User: The target is a polymerase nucleotidyl transferase domain-containing protein: MTSSITVESVILFDSYARNQHGEWSDIDVLVISDKFENMNILERFRLMMEYKVGKIQAFAYTYRELVSMVKKGNPLALSALIEGKPLFLSSRVKRLIERAKQNYYRIGRTWHSK

The starting minibinder is: NNSDEEELRRLRIFIAAISTGALFLKKRKSGASPEILRQLRSKFEDLAEQVEDDPEFREALERLEELMQ

This is the structural model for those sequences.
Amino acid sequence: MTSSITVESVILFDSYARNQHGEWSDIDVLVISDKFENMNILERFRLMMEYKVGKIQAFAYTYRELVSMVKKGNPLALSALIEGKPLFLSSRVKRLIERAKQNYYRIGRTWHSK
Amino acid sequence: NNSDEEELRRLRIFIAAISTGALFLKKRKSGASPEILRQLRSKFEDLAEQVEDDPEFREALERLEELMQ
């Protein structure tokens, strides 16, 4: 009856993969929403398009996709969840963050499972 | 009905607001002029005003605005 929450978490993070001419951005955006479930990659790209005034990169995933990425040790997910600055977190994403911190750690530029 | 289309439109505005605020933070760190920072803040505020009636959008927007202080 009541529609689900449109966005359940937003996290600012540093991808570390962008180091060119001091334009290396220390800020990328992860948006977590189940509204992405029925969007193909082109539709998500159109929603996340780069703005004319900057090169901020936004990444859009559902909760289930993020859980799978954590299980696989995906570096983007781990960087966002473990080292990111949350603007807003749902309870289940907060728990996913804690699980990620329990199961992974970084040495240098490489993530390792515990 | 068109509730899904309206939700997507509002989500698009929210993402634009968040991205504009993140760009403000990036530009301030790199030493951008006060005029550039003022324009980005104004754009952020205009976008945020359009969607801040949603409590979850508001929470994220307020947190970002705090960082932009």

Model: All structures here are computed, so every effect on binding is a prediction, not a measurement.

User: Is a candidate with binder leucine 11 to asparagine and alanine 16 to tryptophan better, worse or the same?

Model: Worse, by prediction. Leu11 rests against target Phe36, a hydrophobic contact that polar Asn11 loses. Trp16 meets target Tyr51, as alanine does. Neither mutation can be blamed alone.

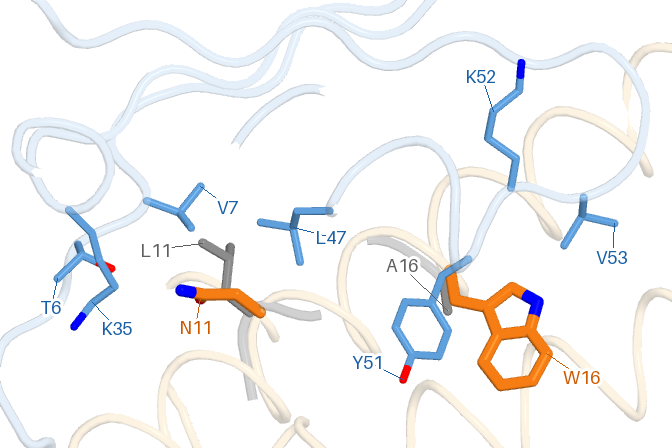
Leucine 11 to asparagine and alanine 16 to tryptophan, with old side chains gray, new ones orange, and target residues including Lys35 and Tyr51 blue. In every panel, a dashed line is a polar contact in that particular model; the description keeps to bonds found in a majority of the models.

User: Is binding gained or reduced with phenylalanine 14 to tryptophan?

Model: Reduced, in the model. The larger ring keeps target Val7 but trades Val10 for Val31, and other contacts rearrange. Phenylalanine may fit these valines more neatly.

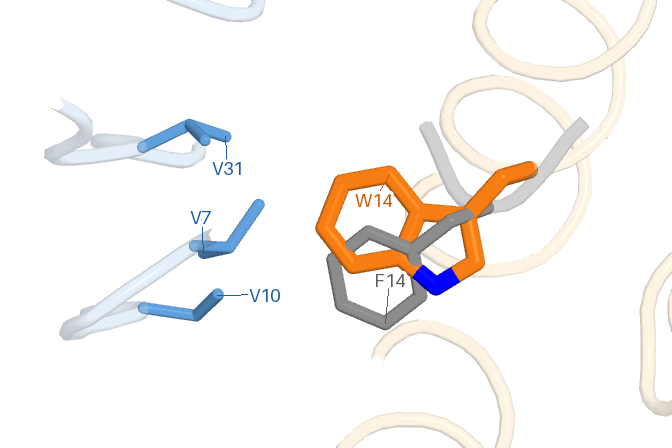
Phenylalanine 14 to tryptophan, with target Val7, Val10 and Val31.

User: Is binding better after leucine 25 to valine, or not?

Model: Not better; it is predicted to be about unchanged. Leucine only grazes target Leu12 and Ile27, and valine settles against Ile27 without evident benefit.

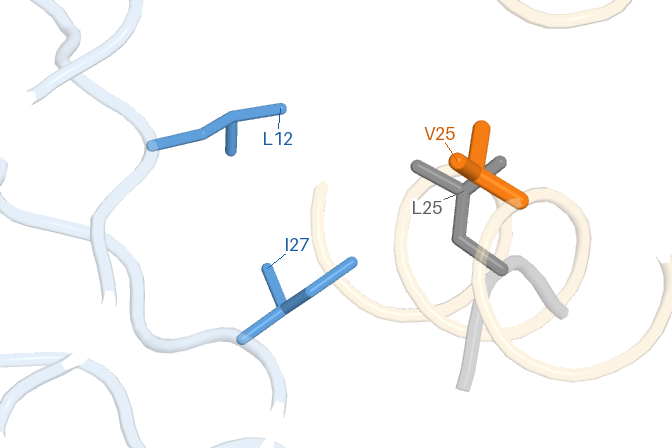
Leucine 25 to valine, with target Leu12 and Ile27.

User: After isoleucine 18 to aspartate, how well does the binder bind?

Model: Far less well, the prediction suggests. Ile18 lies against target Val29, while the aspartate candidate cannot be placed reliably. Burying a charge on a hydrophobic surface is a likely cost.

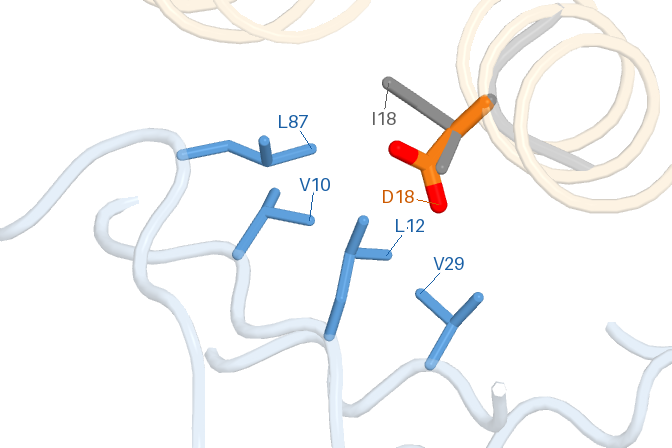
Isoleucine 18 to aspartate, laid onto the parent's pose, with target Val10, Leu12, Val29 and Leu87.

User: Is leucine 64 to phenylalanine bad news for binding?

Model: Yes, it is predicted to be bad news. Either side chain reaches target Leu87 from the third helix, but binder Arg63 loses Leu87 and binder Ile15 loses target Met48. The ring may disturb the packing.

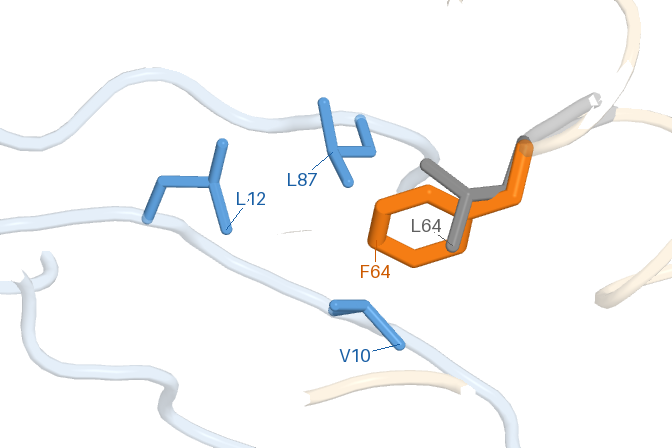
Leucine 64 to phenylalanine, with the old binder laid onto the new pose beside target Val10, Leu12 and Leu87.

User: Would arginine 63 to lysine make a stronger or weaker candidate?

Model: Neither; it seems equivalent in the model. Lysine keeps the contact with target Leu87 and avoids arginine's close approach to the positive target Lys85, so that repulsion probably matters little.

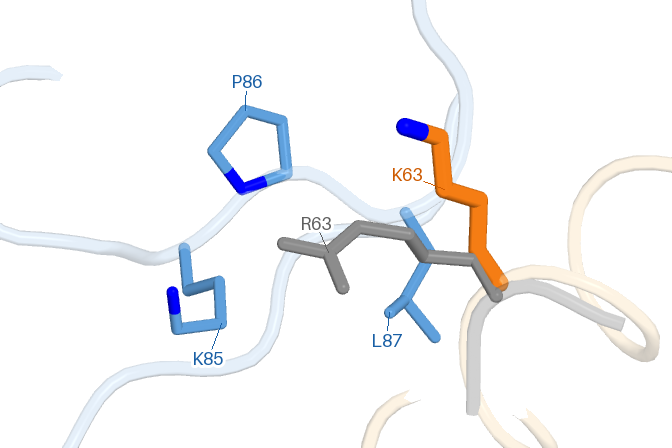
Arginine 63 to lysine, with target Lys85, Pro86 and Leu87.

User: Is serine 19 to methionine better, worse or the same as the parent sequence, still the starting design?

Model: Far better, by prediction. Serine hardly reaches target Tyr51 and Ile56, whereas methionine nestles against both, plus Val29, Gln57 and Ala58. Its long, flexible, nonpolar side chain appears to fill space that serine leaves empty. This candidate becomes the parent sequence.

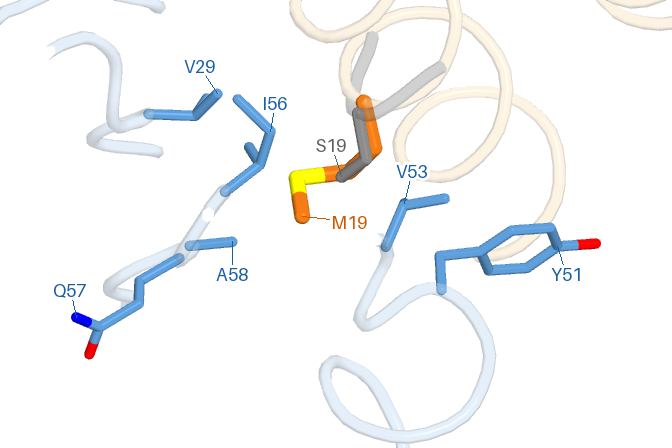
Serine 19 to methionine, with target Val29, Tyr51, Ile56, Gln57 and Ala58.

User: Is binding gained or reduced with leucine 11 to tyrosine and glutamate 59 to glycine?

Model: Predicted binding is greatly reduced. Tyr11 retains target Phe36 and Leu47, but Gly59 gives up glutamate's contact with target Phe88. Glycine may loosen the third helix, or tyrosine's hydroxyl may fit poorly; the two effects cannot be separated.

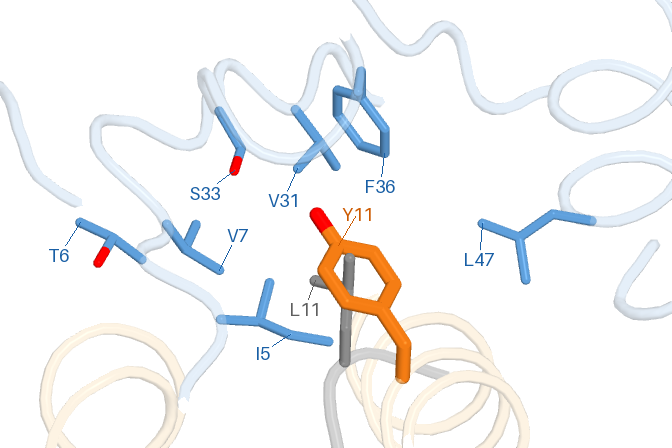
Leucine 11 to tyrosine, with target Ile5, Val7, Phe36 and Leu47.

User: Is binding better after glutamate 7 to aspartate, or not?

Model: Not better; the computed result is about the same. Both acids form a salt bridge with target Lys35, which apparently tolerates the shorter reach.

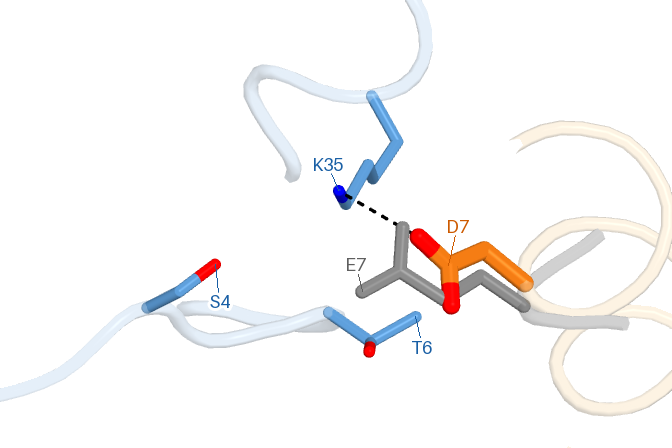
Glutamate 7 to aspartate, with target Ser4, Thr6 and Lys35.

User: After proline 55 to histidine, how well does the binder bind?

Model: It is expected to bind about as well as before. Neither residue makes a lasting contact with the target.

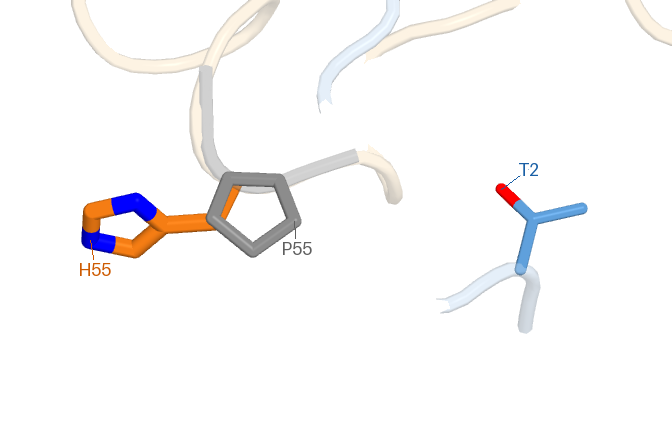
Proline 55 to histidine, with target Thr2.

User: Is isoleucine 18 to methionine bad news for binding?

Model: Yes, modeled binding weakens. Ile18 now touches target Val10 and Val29, but methionine keeps only Val10, and binder Met19 also loses Val29. Isoleucine's branched shape seems to matter along with its hydrophobicity.

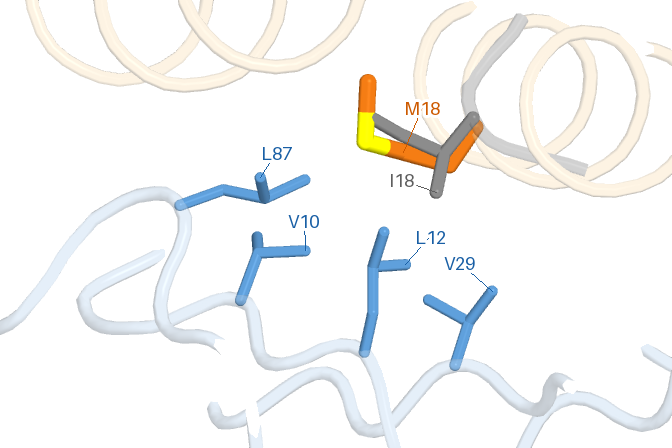
Isoleucine 18 to methionine, with target Val10 and Val29.

User: Would isoleucine 18 to alanine with alanine 60 to lysine make a stronger or weaker candidate?

Model: Much weaker, it seems from the model. Ala18 loses target Val10 and Val29, position 60 moves from target Leu87 to Phe88, and the binder shifts. A cavity at 18, a bulky charge at 60, or both could be responsible.

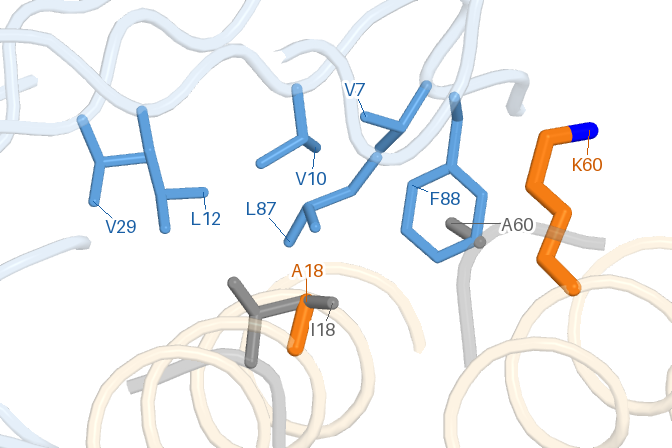
Isoleucine 18 to alanine and alanine 60 to lysine, with target Val10, Val29, Leu87 and Phe88.

User: Is leucine 11 to phenylalanine better, worse or the same as the parent sequence?

Model: Better, by prediction. Phenylalanine keeps leucine's contacts with target Thr6, Phe36 and Leu47 and adds Val7, Ser33 and Lys35. The broad nonpolar ring probably covers this patch more fully. Phe11 joins Met19 in the parent sequence.

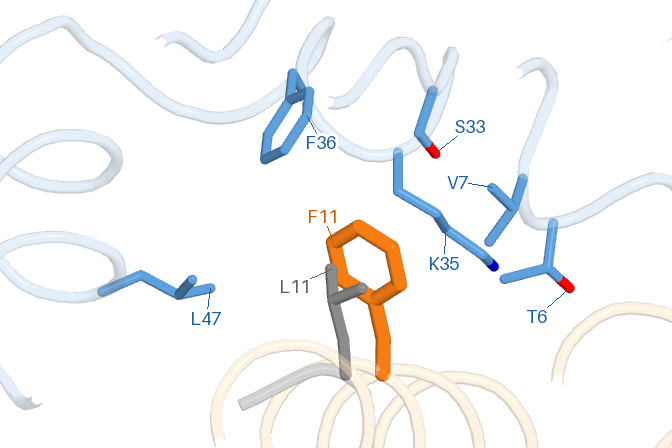
Leucine 11 to phenylalanine, with target Val7, Ser33, Lys35, Phe36 and Leu47.

User: Is binding gained or reduced with phenylalanine 14 to methionine and leucine 64 to isoleucine?

Model: Sharply reduced, in the model. Phe14 sits on target Val7 and Val10, while Met14 merely brushes Val7. Position 64 swaps target Leu87 for Phe88, and the binder moves. Both mutations stay hydrophobic, suggesting that shape matters at one or both sites.

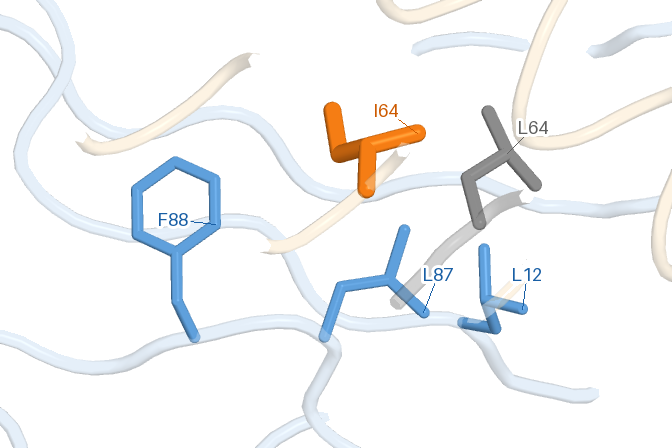
Leucine 64 to isoleucine, with target Leu12, Leu87 and Phe88.

User: Is binding better after leucine 23 to glutamate and aspartate 54 to threonine, or not?

Model: Better, yes, as predicted from the structure. Glu23 keeps leucine's contacts with target Val53 and Ile56 and adds Gly54. Binder position 54, in a loop, has no stable target contact before or after. The contacts do not clearly explain the gain, and neither mutation is isolated. Both enter the parent sequence.

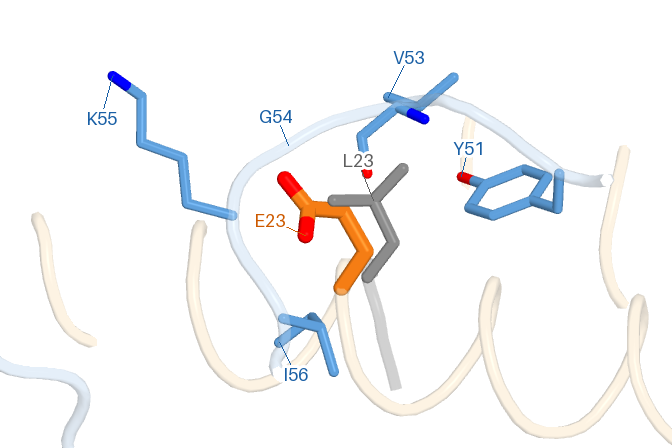
Leucine 23 to glutamate, with target Val53, Gly54, Lys55 and Ile56.

User: After arginine 12 to leucine, how well does the binder bind?

Model: It is expected to bind far less well. Arg12 leans on target Leu47 and forms a salt bridge with Glu50. Leucine keeps Leu47 and reaches target Tyr51 but cannot pair with the acid, while binder Phe11 and Ile15 lose Leu47. The bridge may help position the first helix.

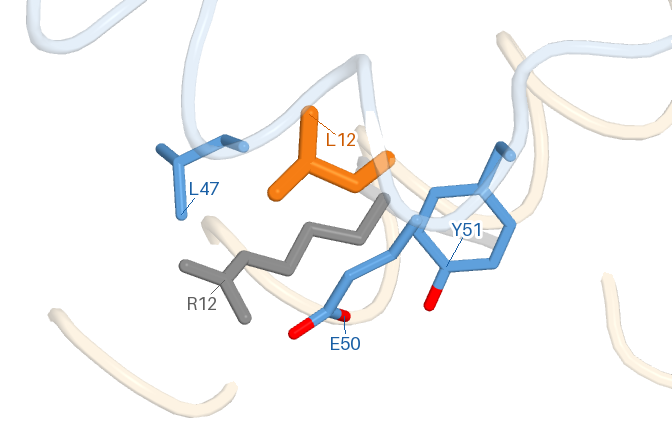
Arginine 12 to leucine, with target Leu47, Glu50 and Tyr51.

User: Which design is best overall, and what does this target want?

Model: The best carries leucine 11 to phenylalanine, serine 19 to methionine, leucine 23 to glutamate and aspartate 54 to threonine. Its interface is confidently modeled, and it is predicted to bind far better than the start.

Its sequence is: NNSDEEELRRFRIFIAAIMTGAEFLKKRKSGASPEILRQLRSKFEDLAEQVEDTPEFREALERLEELMQ

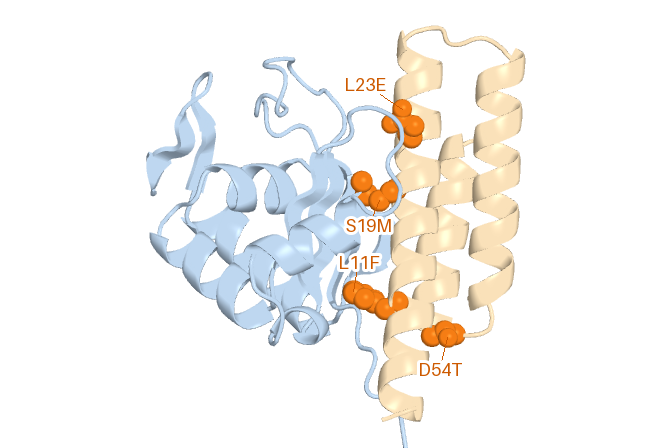
The final complex, with the target pale blue, the binder pale orange and side chains that differ from the start as orange spheres.

The predictions favor a closely fitted hydrophobic face on the binder's first helix: phenylalanine at 11 against target Phe36 and Leu47, phenylalanine at 14 on target Val7 and Val10, branched isoleucine at 18, and long methionine at 19 reaching target Val29, Ile56 and Ala58. Around that face, they favor arginine at 12 for target Glu50, accept either acid at 7 for target Lys35, and support binder Glu23 and Thr54 as a pair. On the third helix, small Ala60 and aliphatic Leu64 cover target Leu87, while binder Glu59 meets target Phe88.

They disfavor aspartate or methionine at 18, extra aromatic bulk at 14 or 64, and leucine at 12. Asparagine or tyrosine at 11, methionine at 14, tryptophan at 16, alanine at 18, glycine at 59, lysine at 60 and isoleucine at 64 also call for caution, though each appears only alongside another mutation.